The starting design is a nanobody that lies across a largely helical face of an RNA polymerase sigma factor from Eubacteriales, touching it with all three CDRs. The structures and binding outcomes described here all come from computation, and none has been measured.

Target: MMECDLILQAQNGNTEAMNRLIIHYYPMVFAFFYRNTNQYHQSKDLTQEVFIKMVVAISKYRPQSKFKSWLFTIASNHLKNYYRSRSRHPEPAELEENIPASFDEAEEIAVRNDIRDALLELPREQKEVIILHYYQEFSFREIAEITGENESTLKARARYGLNKLRSKWGGS

Starting nanobody: DVQLQESGGGLVQAGGSLRLSCAASGSVRFYDIVGWWRQAPGKEREFVARIFILGKIKLADSVKGRFTISIDSAENTLALQMNRLKPEDTAVYYCFALVFKRYWGQGTQVTVSS

Folding the sequences together gives this model.
């Protein structure tokens, strides 16, 4: 794996290495914001802002933690800032179209809407833990590092959130 | 972008079995939903099976008890095990993944002869 070499080169000012790190992590960070906010255009902006912060801070990254965990600490903090600023500057309704979403089978659209609705029903703290654990594949110990919360609280949030999602979708 | 590649299709006698696989770029667990649809000649594409990454499997009524959908973590693939195949199962089978938009594979032909 060349990631540790890319990180070192990026820390030393190599712009190609930095760009390769951004390209590699961009879909993961975008999906993190999109699943948490259900806002397509806002998630693009939040993702770009995280990578600006990554570029500024990468010289301070130390390999005691995994790079993905360090990057998602930046993303999680930025999500919290987004939530605070949202109350001052209300965002438009979530019904933005996913461009270039093509028109497909009615069943596919219904399933996507059910996922969107189910995630919207979760408290923000439960939703974030579920996204970090099940989609981003972080351990609860890593999530504790990312969020600053204790591991037992995170396990409980994940359990409650996942149970709610499963019961909504017709259990067993 | 997401790339999906199906494999495992072919010709099989009625009553036989086939196993389809779908390889995805990146981790299969990255997506919200992964699954299978099929299209028989002259018919509309129809749902076969899906896995919600956070939850439950769903199968179309026409394949319940005969088909099994699973994620193979070691291979990083989505699988469809098809047992007790019938001529009406003849179709092109498409792998499907959904995250912020939907993605389709190119399809693999399954032909069930009587």
């Amino acid at each position: 794996m060349m990631e540790c070499d890319l990180i070192l080169q990026a820390q030393n000012g190599n712009t190609e290495a930095m760009n390769r790190l951004i390209i590699h992590y961009y879909p993961m960070v975008f999906a993190f914001f999109y699943r948490n906010t259900n806002q397509y255009h806002q998630s693009k902006d939040l993702t770009q802002e995280v990578f600006i912060k990554m570029v500024v801070a990468i010289s301070k990254y130390r390999p005691q933690s995994k790079f993905k965990s360090w990057l998602f600490t930046i993303a999680s903090n930025h999500l919290k800032n987004y939530y605070r600023s949202r109350s001052r500057h209300p965002e438009p309704a979530e019904l933005e179209e996913n461009i270039p979403a093509s028109f497909d089978e009615a069943e596919e659209i219904a399933v996507r809407n059910d996922i969107r609705d189910a995630l919207l029903e979760l408290p923000r703290e439960q939703k974030e833990v579920i996204i970090l654990h099940y989609y981003q594949e972080f351990s609860f110990r890593e999530i504790a590092e990312i969020t600053g919360e204790n591991e037992s609280t995170l396990k409980a949030r994940a359990r409650y959130g996942l149970n709610k999602l499963r019961s909504k979708w017709g259990g067993s | 972008d997401v790339q999906l590649q199906e494999s495992g299709g072919g010709l099989v006698q009625a009553g036989g079995s086939l196993r389809l696989s779908c390889a995805a770029s990146g981790s299969v667990r990255f997506y919200d939903i992964v699954g299978w649809w099929r299209q028989a000649p002259g018919k509309e594409r129809e749902f076969v099976a899906r896995i919600f990454i956070l939850g439950k499997i769903k199968l179309a009524d026409s394949v319940k008890g005969r088909f099994t959908i699973s994620i193979d973590s070691a291979e990083n693939t989505l699988a469809l095990q098809m047992n007790r195949l019938k001529p009406e199962d003849t179709a092109v089978y498409y792998c499907f993944a959904l995250v912020f938009k939907r993605y389709w594979g190119q399809g693999t032909q399954v032909t069930v002869s009587s």

Numbering runs sequentially along each chain and follows no antibody scheme. In CDR1, F30 rests on target P27, M28 and A31, while D32 forms a salt bridge with target R35. CDR2 sets F52 against target V111 and W169, and L54 against target I130, Y134 and Y135. From CDR3, F100 reaches the target's own F30 and Y34. Binder R50 and R102 pair with target E107 and E108, respectively. Each mutant is built on and compared with the best design so far, called the parent.

With L54→E in CDR2, predicted affinity falls sharply. The leucine lies against target I130, Y134 and Y135, whereas the glutamate mutant has no reliably modelled pose. A carboxylate would presumably give up water for little return on such a nonpolar patch.

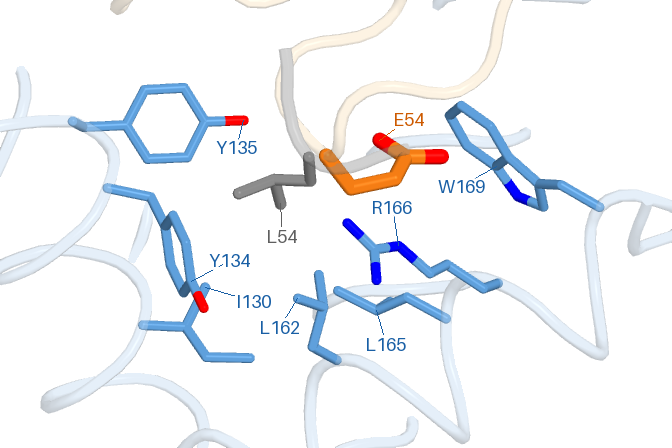
L54→E laid onto the parent's pose near target I130, Y134 and Y135, with the old side chain gray, the new one orange and target residues blue. In every panel, a dashed line is a polar contact in that particular model; a bond that most other predictions lack is treated as absent in the text.

Pairing S27→T with F30→G in CDR1 decreases predicted affinity. Binder S27 only grazes target E137, but binder F30 covers target P27, M28 and A31 and makes a backbone hydrogen bond to target R35. The mutant cannot be placed with any certainty. Loss of the ring is the likelier cause, although the two changes are not separated.

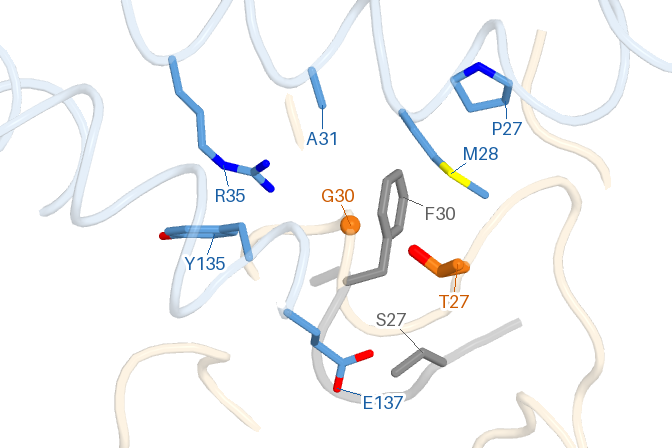
F30→G and S27→T, with target P27, M28, A31, R35 and E137.

Predicted affinity rises when CDR3 takes F96→W, and this mutant becomes the parent. The phenylalanine leans on target E108. Tryptophan keeps that contact and also touches and hydrogen-bonds to target E105, so its larger ring and indole NH plausibly suit this acidic stretch. Nearby contacts adjust: binder D32 gains a salt bridge to target R112 and loses its hydrogen bond to target Y135.

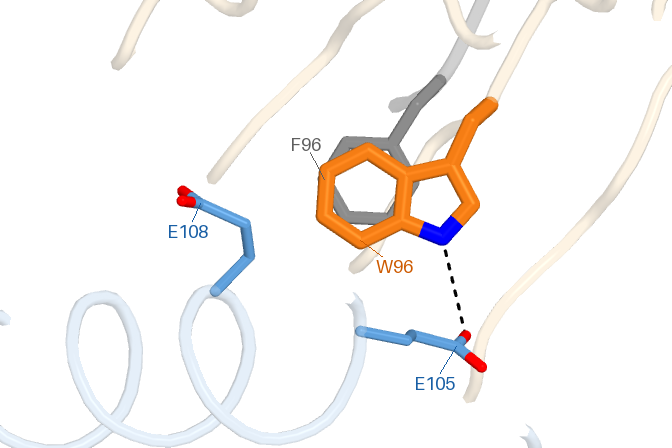
F96→W beside target E105 and E108.

V99→F, in the same loop, increases predicted affinity and is carried forward. The valine interacts through backbone hydrogen bonds to target R112 and R116. Phenylalanine retains the first and lays its ring against target A31, Y34 and R35, probably covering surface that valine is too short to reach. Next door, binder F100 trades contact with target F30 for target Y40.

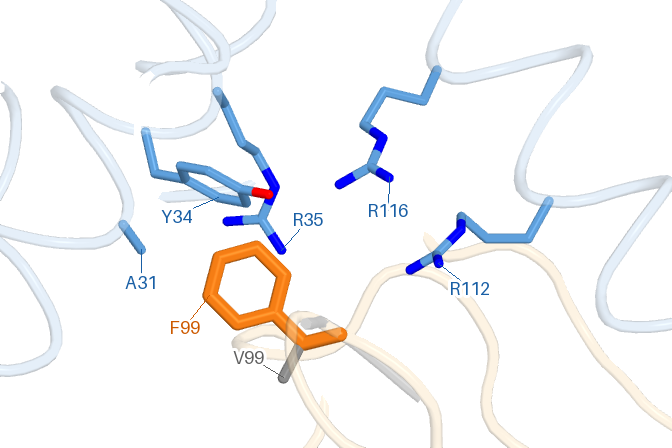
V99→F among target A31, Y34, R35, R112 and R116.

For I53→P in CDR2, predicted affinity decreases. Both residues sit against target Y135, so the local contact does not explain the difference. Farther away, binder W37 and F47 leave target E105 and E108, and binder R50 loses a salt bridge to the latter. Proline may alter how this parent seats itself on the acidic stretch.

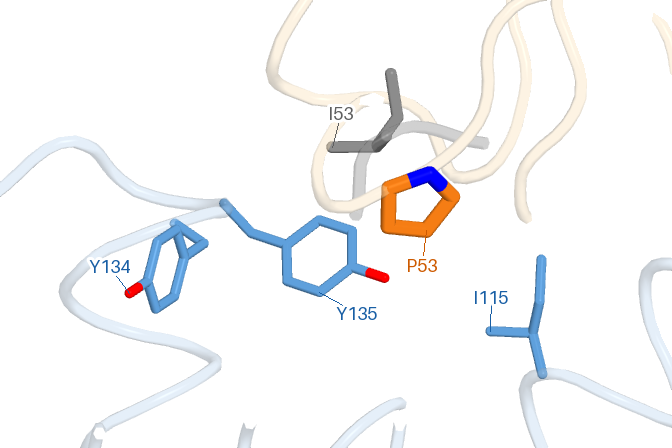
I53→P near target I115, Y134 and Y135.

The double mutant I53→G and R102→Y shows a fall in predicted affinity. Glycine only brushes target Y134 and Y135, where isoleucine rested on Y135. Binder R102 has a salt bridge to target E105 and hydrogen bonds to target N98 and I99; tyrosine instead bonds to the backbone of target E105 and lies against that residue and I109. Binder W96 also loses its hydrogen bond. Either change, or both, could be responsible.

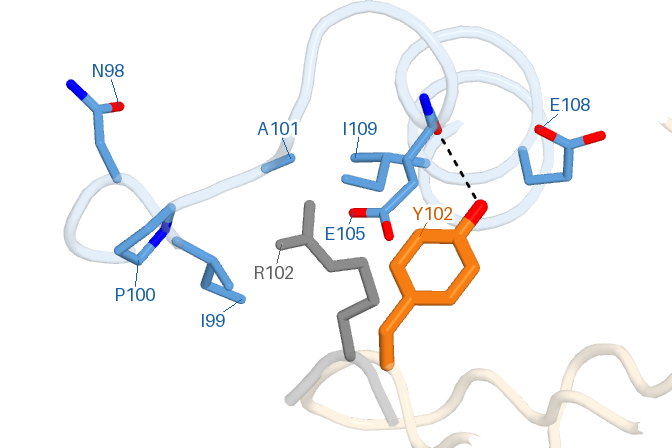
R102→Y with target N98, I99, E105 and I109.

L54→K brings a large decrease in predicted affinity. In this parent the leucine contacts target I130, Y134, Y135 and W169. Lysine keeps only the tryptophan contact and puts its positive charge close to target R166. Repulsion may contribute, but since glutamate also fares badly here, the simpler reading is that the site prefers a hydrophobic side chain to either charge.

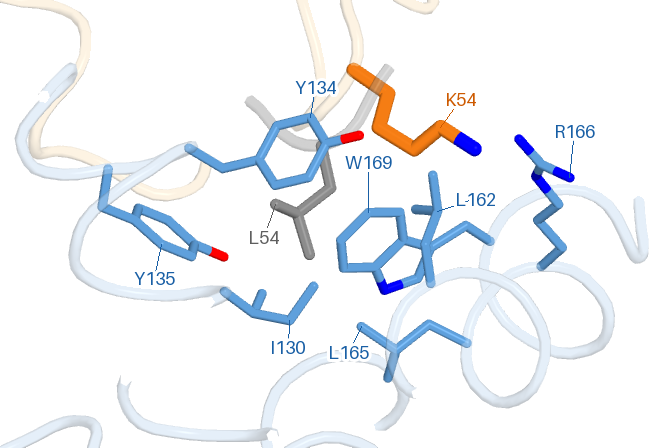
L54→K surrounded by target I130, Y134, Y135, R166 and W169.

Together, R50→K and R102→H leave predicted affinity about where it was, and neither is kept. The nanobody shifts, with the arginines' salt bridges to target E108 and E105 giving way to other contacts. The lysine hydrogen-bonds to the backbone of target A110 and R112, and the histidine rests on target V111. The new arrangement apparently makes up for the old one without improving on it.

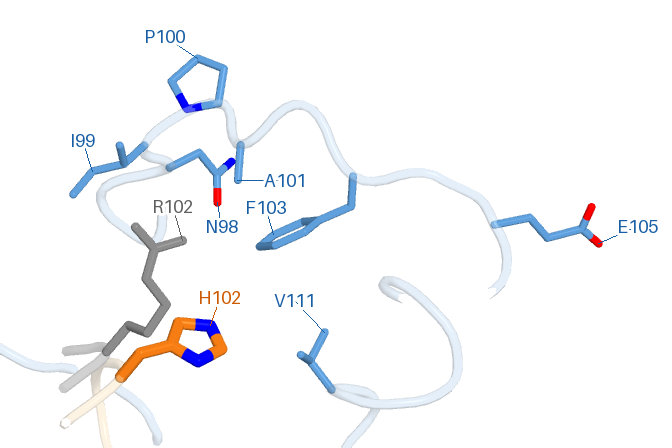
R102→H with target N98, I99, E105 and V111.

Combining Y31→W in CDR1 with F100→L in CDR3 makes predicted affinity rise, and both changes pass into the parent. Binder position 31 only skims target R35 and Y135 with either ring. At position 100, leucine keeps target Y34 and Y40 and exchanges target E96 for target F30, giving it a more aromatic set of neighbors. That is an appealing explanation, but neither change is tested alone.

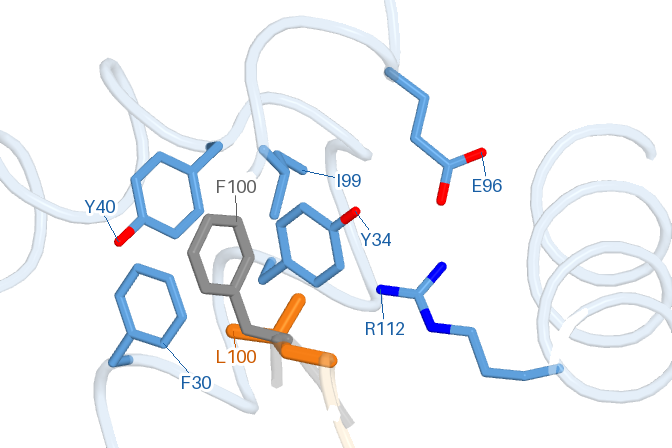
F100→L beside target F30, Y34, Y40 and E96.

Predicted affinity falls steeply with R29→I in CDR1. The arginine lies along target E137, and the mutant yields no dependable model of the complex. A long, positive side chain probably suits that acidic neighbor better than a branched hydrocarbon does, though this modest contact hardly accounts for so large an effect.

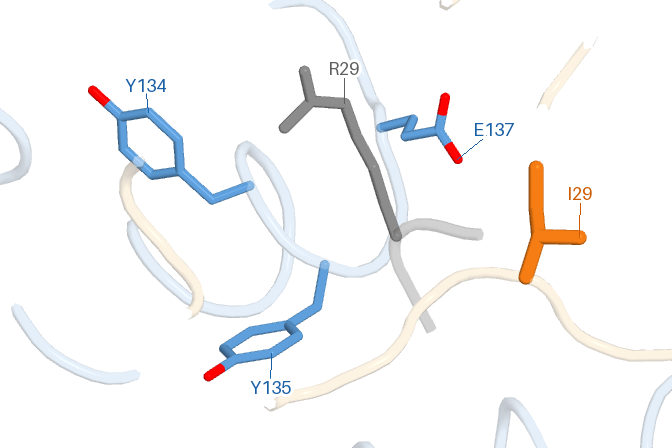
R29→I laid onto the parent's pose near target Y134, Y135 and E137.

D32→W, a little farther along CDR1, greatly decreases predicted affinity. In the current parent, the aspartate forms a salt bridge with target R35 and a hydrogen bond with target Y135. Tryptophan has no charge to offer the arginine and needs much more room. Either could matter, and the mutant's position is too uncertain to tell them apart.

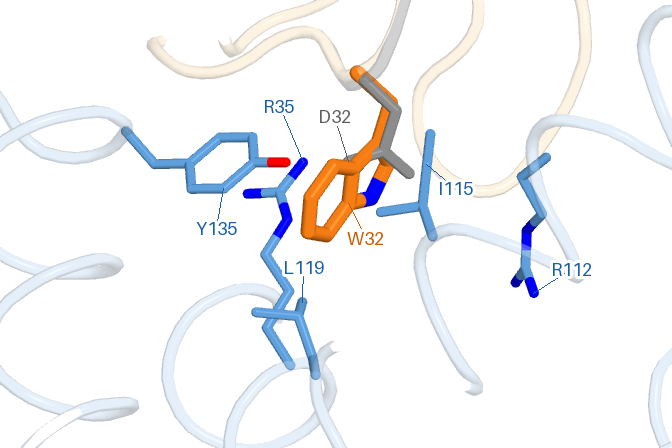
D32→W laid onto the parent's pose among target R35, R112, I115 and Y135.

With F99→L in CDR3, predicted affinity falls a long way. The phenylalanine by now spans target F30, A31, Y34 and R35, and the leucine mutant settles into no clear binding mode. Hydrophobicity alone seems insufficient here. As the comparison with valine also suggests, the reach and flat face of the ring appear to count.

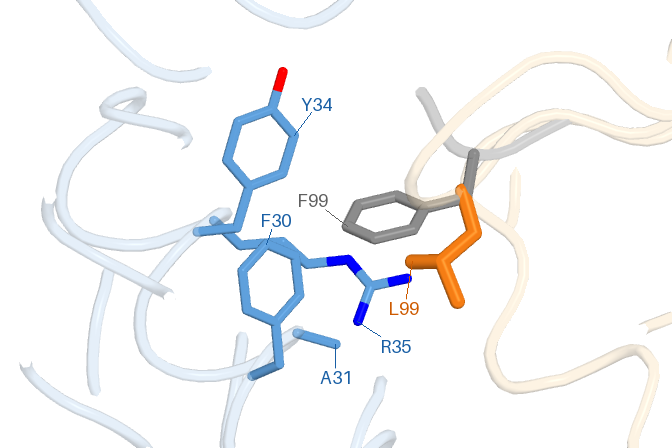
F99→L against target F30, A31, Y34 and R35.

After R102→F, predicted affinity is essentially unchanged, so the parent keeps its arginine. The salt bridge to target E105 disappears, while the ring lies across target E105, E108 and I109. The added packing may offset the lost charge pair, which suggests that this binder position need not be positive despite its acidic surroundings.

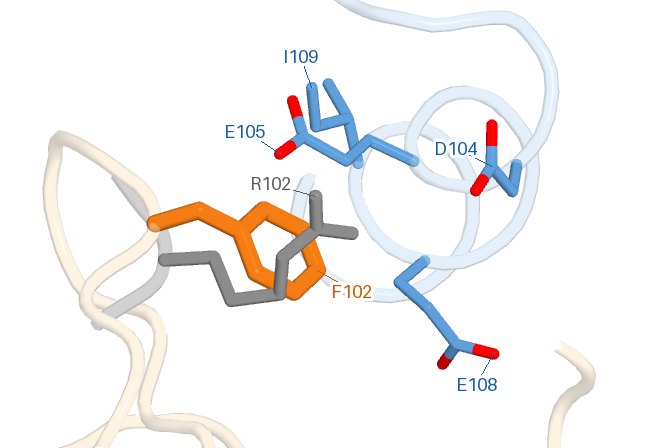
R102→F alongside target D104, E105, E108 and I109.

F99→G causes predicted affinity to decrease sharply. Glycine makes a backbone hydrogen bond to target R112, but nothing replaces the ring on target F30, A31, Y34 and R35. Valine, leucine and glycine each compare poorly with phenylalanine, pointing to aromatic packing as this position's main contribution.

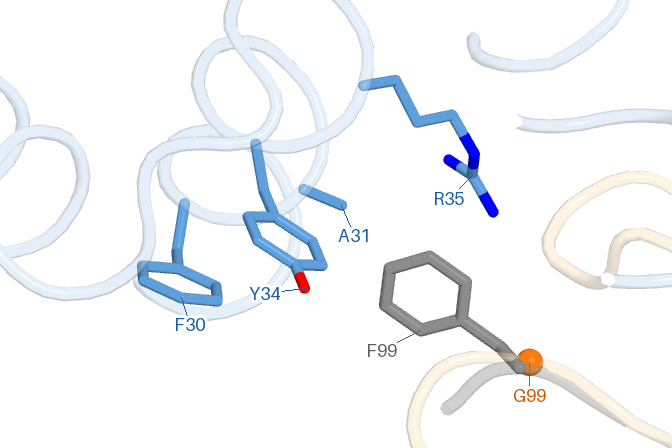
F99→G with target F30, A31, Y34 and R35.

A mutant carrying V28→L, I53→P, K58→Q and R102→H shows an increase in predicted affinity and becomes the parent. The pose shifts. Proline meets target I115, Y134 and W169 where isoleucine met Y135, and histidine replaces the salt bridge to target E105 with a hydrogen bond to target S102 and contact with E108. Binder position 28 has no lasting contact before or after, and glutamine gives up the lysine's salt bridge to target E107, which binder R50 now takes on. Binder L54 slides from target I130 and Y135 toward L165.

No single change can be credited. I53→P alone decreased predicted affinity in an earlier parent, so either its effect depends on context or the other changes outweigh it.

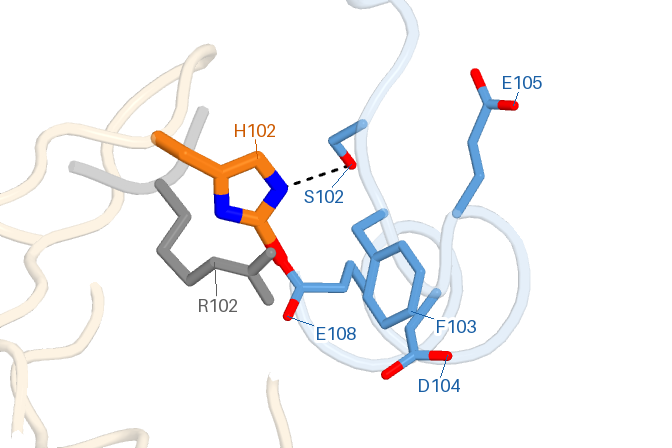
R102→H near target S102, E105 and E108.

When S27→T is combined with L100→K, predicted affinity falls heavily, and the parent stays. Binder S27 now hydrogen-bonds to target E137, while L100 nestles among target F30, Y34, Y40 and I99. No trustworthy pose emerges for the mutant. A charge in that hydrophobic cluster is the obvious suspect, but S27→T appears in two unfavorable pairs and never alone, so it may share the blame.

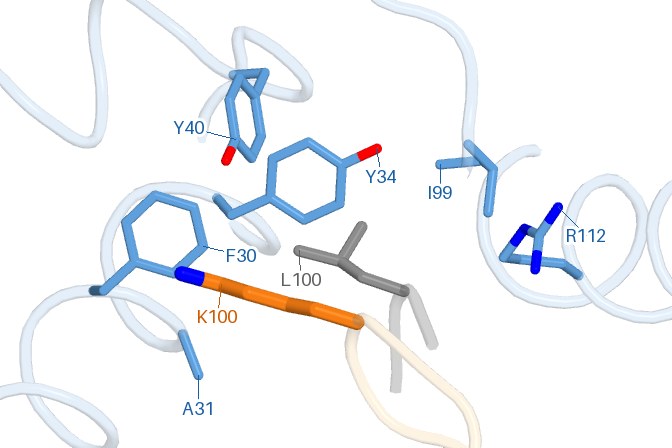
L100→K laid onto the parent's pose among target F30, Y34, Y40 and I99.

The best design overall carries V28→L, Y31→W, I53→P, K58→Q, F96→W, V99→F, F100→L and R102→H. Its predicted affinity is far above that of the starting nanobody, and its modelled interface is well defined.

Final nanobody: DVQLQESGGGLVQAGGSLRLSCAASGSLRFWDIVGWWRQAPGKEREFVARIFPLGKIQLADSVKGRFTISIDSAENTLALQMNRLKPEDTAVYYCWALFLKHYWGQGTQVTVSS

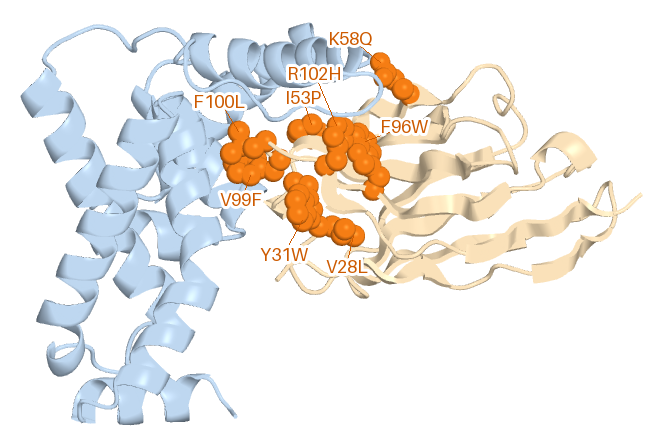
The whole final complex, with the target pale blue, the binder pale orange and the side chains that differ from the start as orange spheres.

The predictions favor a binder that covers two hydrophobic areas of this target. The first, around target F30, A31, Y34 and Y40, takes an aromatic ring at binder position 99 and a nonpolar neighbor such as leucine at 100, with binder F30 on the adjoining target P27 and A31. The second runs from target V111 and I115 to L162, L165 and W169. Binder I33, F52, P53 and L54 cover it, with leucine strongly preferred over a charged residue at 54.

Around these areas, the models favor a small acidic residue at binder 32 facing target R35, and keeping binder R29, and perhaps S27, beside target E137. Along the target's acidic stretch, binder R50 supplies a salt bridge. Tryptophan at binder 96 helps when introduced, though it is not a main contact in the final pose, and position 102 is fairly tolerant, accepting arginine, phenylalanine or, alongside other changes, histidine. The changes to avoid, on these predictions, are a charge of either sign at binder 54, a smaller nonaromatic residue at 99, tryptophan at 32 and isoleucine at 29. Glycine at 30 or 53 and lysine at 100 also look unfavorable, although that evidence comes only from double mutants.